# Minibinder design against a cyanobacterial YbjN domain protein

Target, a YbjN domain-containing protein from Cyanobacteriota: MNASPQDTSSTPSIFQTITFFFKEYDLSFLEIEKDKALSLGFEGKNGEYNGLAIAREEENQMVFYSICPVKTPESKRLTIAEFITKANYGLIIGNFELDFKDGEIRYKTSIDVENEKLTSALIKQLVFTNVAMMDKYLPGILSVIYGNASPDEAISQVED

Starting minibinder, 63 residues: MKVIDFEGLELVSKEKDKDERIYTYASDDGKKIVHVKDDDEQKFAVFENGKLVKFVTSPEEVQ

Predicted starting complex, target first:
Amino acid sequence: MNASPQDTSSTPSIFQTITFFFKEYDLSFLEIEKDKALSLGFEGKNGEYNGLAIAREEENQMVFYSICPVKTPESKRLTIAEFITKANYGLIIGNFELDFKDGEIRYKTSIDVENEKLTSALIKQLVFTNVAMMDKYLPGILSVIYGNASPDEAISQVED
Amino acid sequence: MKVIDFEGLELVSKEKDKDERIYTYASDDGKKIVHVKDDDEQKFAVFENGKLVKFVTSPEEVQ
């Protein structure tokens, strides 16, 4: 008999674990892709952010994105690229990304649990550290896009 | 598109980027307000001497 060990149904999926975490934290969310992706809103000190939680079941991974509330105009994308490269250097958990096609800025956190369990404590860190980092740097992003700050000036405004 | 009357500031530029219109207001004393608007939303970034001091969604919150 060649039953797959991976088909034991007593272990919750990554998606179910994420969903349970958000319900227990009383966070409102919308399932935007069945059994895979949840969308949320977060309010920080400096702005409001869409969040995207993604379960990668076959890979045993969770990914979380916070989305910057402003898009980068084409004329500012290289300057933002320099800013986020400087911000990323030295960050321990997660990183900023810029989509050059549409100017979207996002912060990514992720974990591969492999043979371990995805716990509420791990999800908490992936989600709230992420939003906190986006919120910390948003004033620098806005200074580059709308304030004509250089990358170095904007870094100084948010890191000291 | 309507121009907002911010006391002590003059509209100094209007720009369009894709679906967004961007209005910049400035004063002689270093205050700058950038009003960003599309069909669904508006946002205001307020700068004092080149530093962001507010980012809000209604004109009443701009001071």

The site combines the target's helical residues Leu138, Pro139, Leu142, Ser143, Tyr146 and Gly147 with the loop from Pro69 to Pro73 and the adjoining Glu74 and Arg77. The binder meets it mainly with side chains from its β-strands. All structures and binding changes here are computed by modelling each variant, and none is measured. Replacements are always in the binder, and each mutant is made from and compared with the current lead.

1. His35Arg+Val36Ile+Lys43His is predicted to bind more weakly than the starting design. Ile36 rests on target Tyr146 as valine did, and position 35 has no lasting contact either way. His43 loses the lysine's packing and hydrogen bond to the backbone of target Pro69, a possible cause.

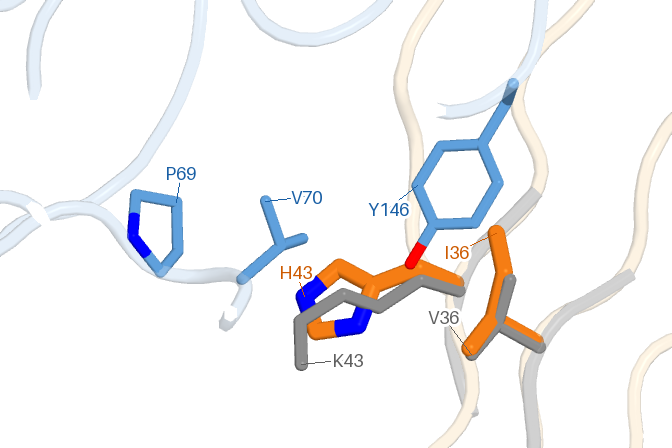
Val36Ile and Lys43His near target Pro69, Val70 and Tyr146, with old side chains gray, new ones orange and target residues blue. The close-ups each come from a single predicted structure, whose polar contacts are dashed; only those that persist from model to model count as bonds in the text.

2. Asp17Glu+Glu20Phe+Lys43Thr gives a predicted loss. Glu17 still lies against target Pro73, and Phe20 joins it there. The short Thr43 no longer reaches target Pro69, which may outweigh the added aromatic packing.

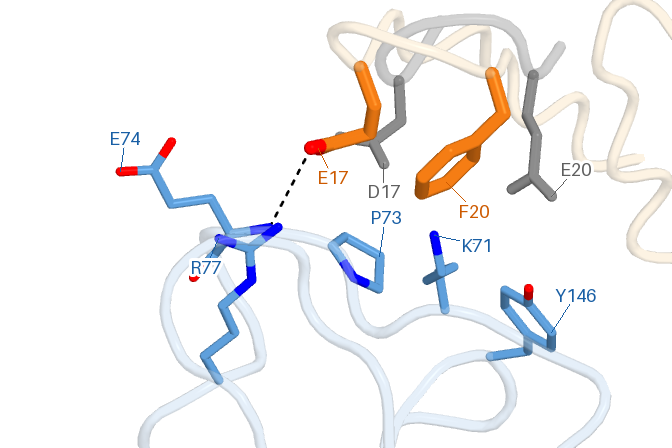
Asp17Glu and Glu20Phe near target Lys71, Pro73, Glu74, Arg77 and Tyr146.

3. Asp38Arg+Glu60Leu+Glu61Asp is expected to be a far weaker binder, and the model cannot place it reliably. None of the original residues holds the target steadily, so contacts do not explain the result.

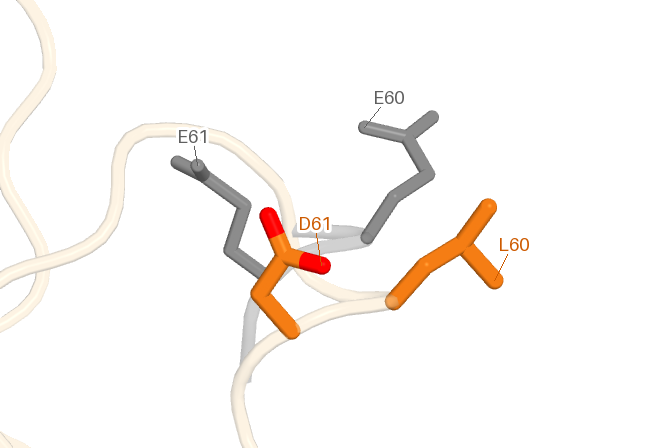
Glu60Leu and Glu61Asp, overlaid on the earlier design's pose.

4. Glu20Gln+Glu41Arg+Ala45Val is predicted to bind more tightly and becomes the current lead. Ala45 only grazed target Tyr146, whereas the larger valine packs against both it and Leu142, plausibly filling a hydrophobic gap. Gln20 brushes target Lys71, and Arg41 makes no stable contact. Elsewhere, binder Ile22 meets Tyr146, and binder Asp17 hydrogen-bonds to the backbone of target Glu74 despite their like charges. No replacement can be credited alone.

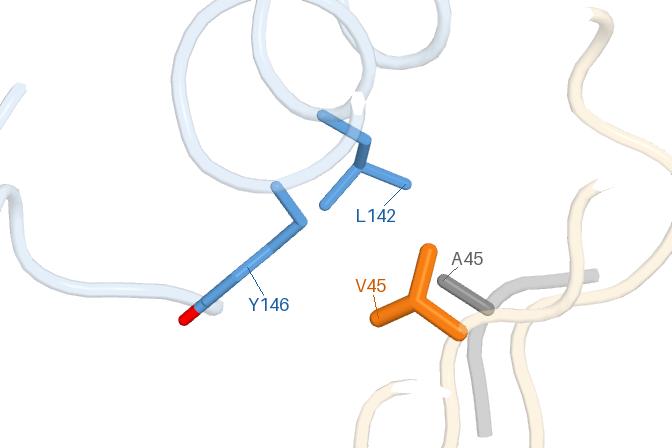
Ala45Val beside target Leu142 and Tyr146.

5. Glu7Asp+Val36Ile+Lys43His brings a predicted gain and is carried forward. Asp7 stays off the interface, Ile36 keeps target Tyr146, and His43 packs against target Pro69 without the lysine's hydrogen bond. The same Ile36 and His43 appeared in mutant 1, where the histidine made no lasting contact, so their effect seems to depend on the surrounding sequence.

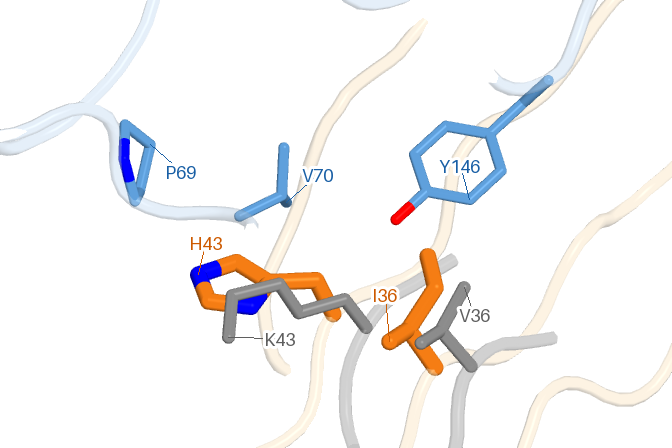
Lys43His and Val36Ile near target Pro69, Val70 and Tyr146.

6. Val45Lys is predicted to destabilize the complex severely, leaving no dependable binding mode. Valine sat against target Leu142 and Tyr146. A long, charged side chain there would probably be crowded and lose hydration with no acidic partner to compensate.

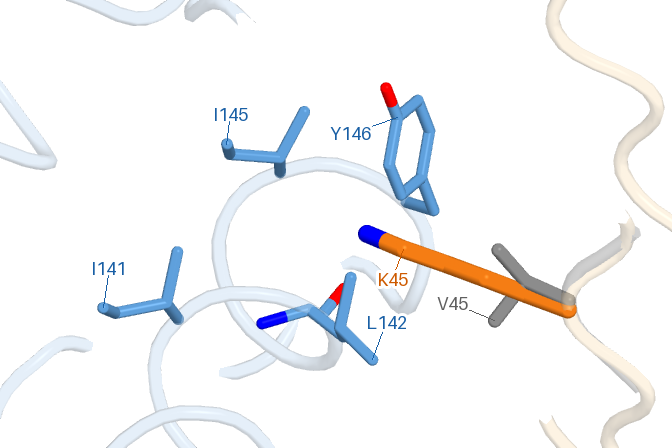
Val45Lys, overlaid on the earlier design's pose, with target Ile141, Leu142, Ile145 and Tyr146.

7. Asp17Arg+Phe47Met+Leu52Gly is expected to be a weaker binder. Arg17 forfeits the hydrogen bond to target Glu74 and the salt bridge that the lead's aspartate makes with target Arg77. Met47 keeps target Tyr146 but trades Ser143 and Gly147 for Leu142. Gly52 gives up packing on target Pro139 and Leu142, and its backbone bonds to target Ser143 and Gln157 instead. The binder shifts and gains contacts with target Asn46, which apparently do not make up for the losses.

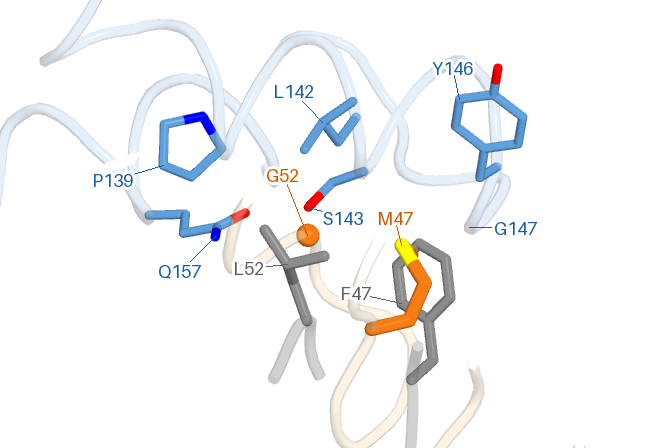
Phe47Met and Leu52Gly with target Pro139, Leu142, Ser143, Tyr146, Gly147 and Gln157.

8. Asp17Leu+Arg41Gln+Phe47Tyr gives a large predicted loss, and its placement is uncertain. Leucine cannot make Asp17's polar bonds, and tyrosine adds a hydroxyl where Phe47 fitted against target Ser143, Tyr146 and Gly147. Either could be responsible, while Arg41 had only skimmed target Pro69.

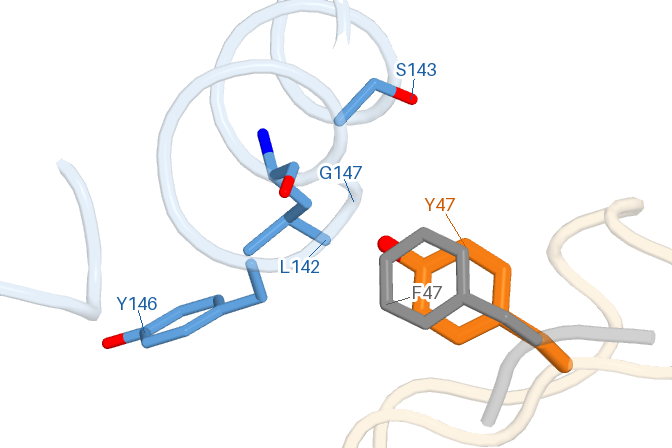
Phe47Tyr beside target Leu142, Ser143, Tyr146 and Gly147.

9. Asp17Glu+Phe55Leu is predicted to bind much more weakly. Glu17 keeps its charge and stays near target Glu74, but loses both the hydrogen bond and the Arg77 salt bridge, suggesting that length matters. Phe55 spanned target Pro69, Val70, Leu138 and Leu142, while the smaller leucine reaches only Leu142.

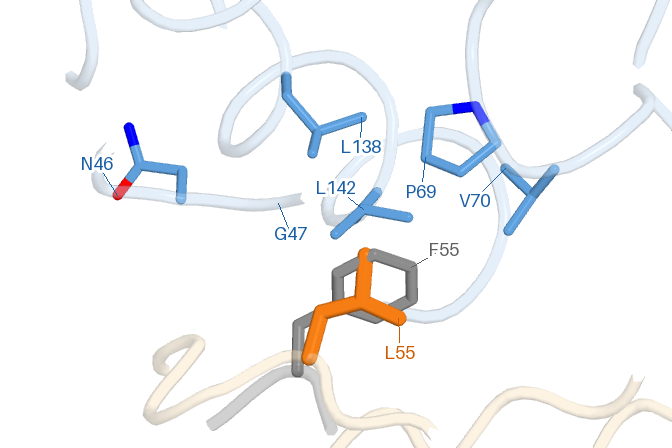
Phe55Leu with target Pro69, Val70, Leu138 and Leu142.

10. Phe55Met alone is predicted to destabilize the complex. Methionine retains target Pro69 and Leu142 but lets go of Val70 and Leu138. A broad, rigid ring seems to bridge the target's loop and helix better than an aliphatic side chain.

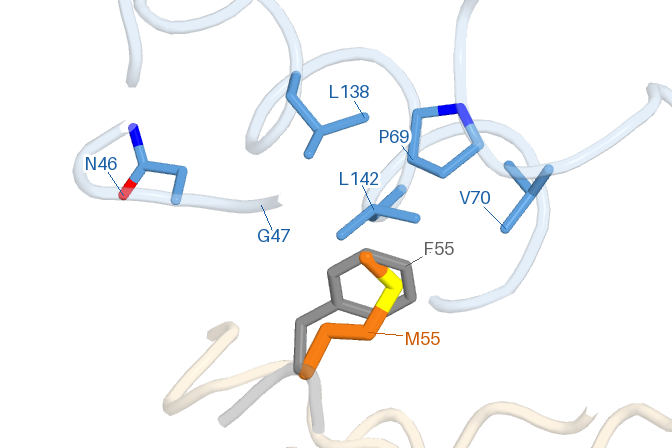
Phe55Met with target Pro69, Val70, Leu138 and Leu142.

11. Val3Pro is expected to be a stronger binder and becomes the current lead. Neither residue engages the target. Proline may stiffen the binder's N-terminal loop, but the contacts offer no explanation.

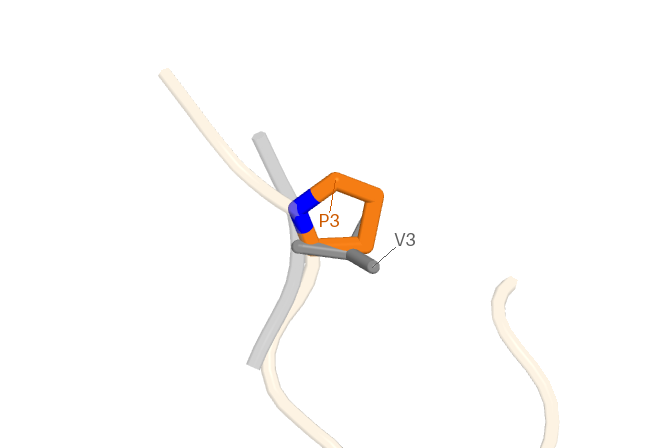
Val3Pro in the binder's N-terminal loop.

12. Val62Ala leaves predicted binding essentially unchanged and is not kept. This position near the binder's C-terminus has no lasting target contact with either side chain.

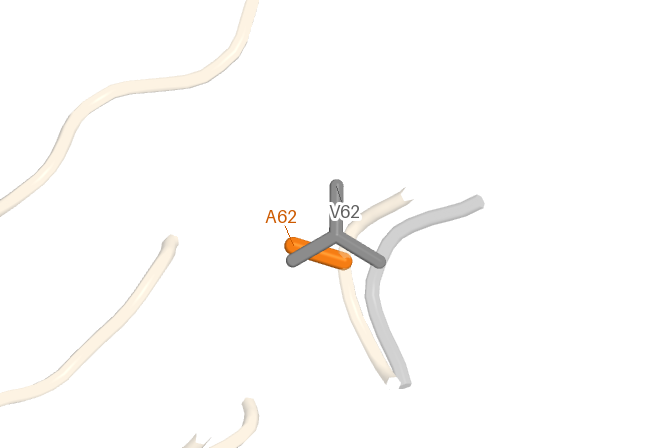
Val62Ala near the binder's C-terminus.

13. Ile4Val gives a predicted loss. Both residues stay clear of the target, so any effect of the missing carbon is presumably indirect.

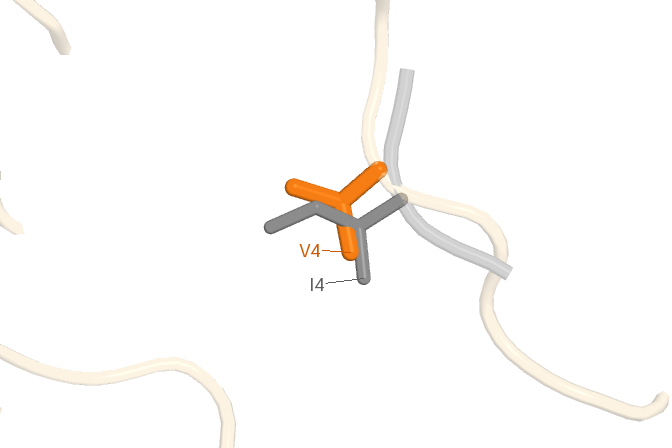
Ile4Val in the binder's N-terminal loop.

14. His35Arg+Val53Glu+Ser58Gln is predicted to bind more weakly. None of these positions contacts the target steadily, before or after. Binder Gln20 and His43 even gain hydrogen bonds to the backbones of target Lys71 and Pro69, so the interface does not account for the loss.

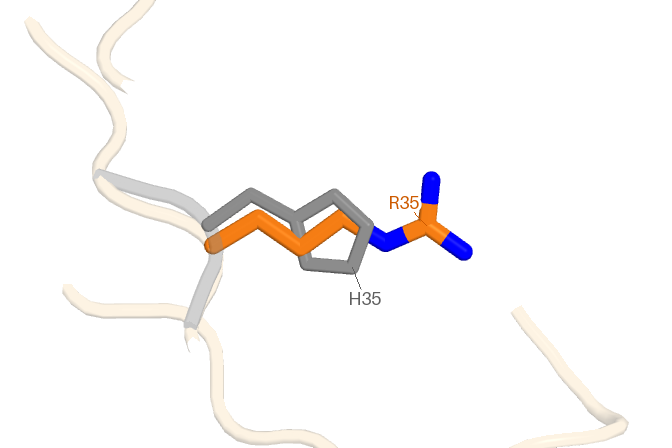
His35Arg, with no target residue close enough to draw.

15. Asp17His+Phe55Leu is expected to be a far weaker binder. His17 still touches target Pro73 but loses the bonds to Glu74 and Arg77, and Leu55 again holds only target Leu142. As in mutant 9, both ends of the interface lose contacts, and their shares cannot be separated.

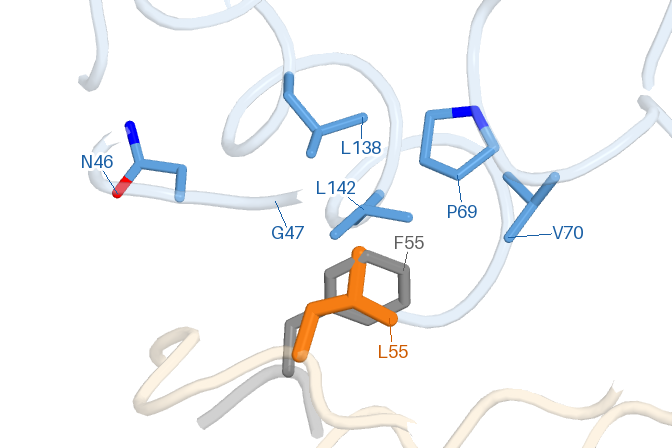
Phe55Leu with target Gly47, Pro69, Val70, Leu138 and Leu142.

16. For Glu15Thr+Lys32Ile, the predicted loss is large. Isoleucine cannot donate the lysine's hydrogen bond to the backbone of target Tyr146. Thr15 drops a faint contact with target Pro73 and Ser75, and binder Asp17 loses its salt bridge to target Arg77. The missing polar bonds are a likely cause.

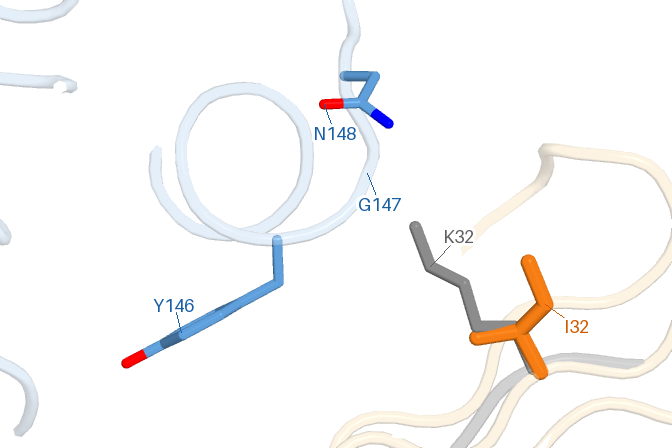
Lys32Ile beside target Tyr146, Gly147 and Asn148.

17. Lys18Gly+Asp38Ala is predicted to stabilize the complex and is kept. Neither position has a stable target contact before or after, but binder Gln20 now packs against target Lys71 and bonds to its backbone. Glycine may let the turn between them settle differently, although that bond also appeared in mutant 14 without a predicted gain.

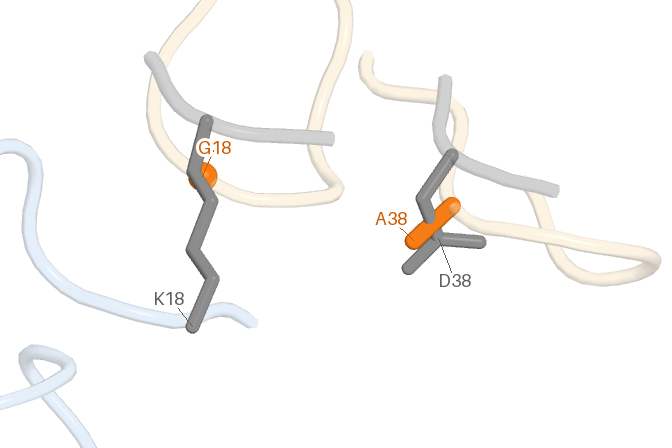
Lys18Gly and Asp38Ala, with no target residue close enough to draw.

The best design is mutant 17: MKPIDFDGLELVSKEKDGDQRIYTYASDDGKKIVHIKADDRQHFVVFENGKLVKFVTSPEEVQ

It carries Val3Pro+Glu7Asp+Lys18Gly+Glu20Gln+Val36Ile+Asp38Ala+Glu41Arg+Lys43His+Ala45Val. It is predicted to bind far more tightly than the starting design, and its interface is modelled with confidence.

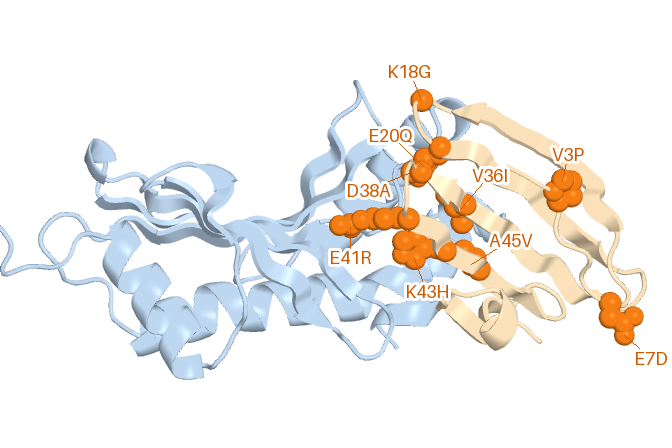
The final complex, with the target pale blue, the binder pale orange and side chains that differ from the start as orange spheres.

## What the predictions favor

The predictions favor a hydrophobic binder face over the target helix bearing Leu142 and Tyr146. Binder Val34, Ile36 and Val45 supply compact, branched side chains around Tyr146, while Phe47 and Leu52 cover the neighboring helix surface. Binder Phe55 links that helix to target Pro69 and Val70. Single replacements give the clearest evidence, favoring valine over lysine at 45 and phenylalanine over methionine at 55.

Around this core, the favored design has well-placed polar groups. Binder Asp17 pairs with target Arg77 and the Glu74 backbone, and binder Lys32 and Gln20 bond to the backbones of target Tyr146 and Lys71. Binder His43 packs on target Pro69 and hydrogen-bonds to target Glu48.

The predictions argue against a charge at binder position 45 and a smaller, nonaromatic side chain at 55. They also disfavor replacing Asp17, Lys32, Phe47 or Leu52, though these were only changed alongside other residues. Positions away from the interface cannot be assumed neutral, since the model prefers proline at 3 and isoleucine at 4 over valine.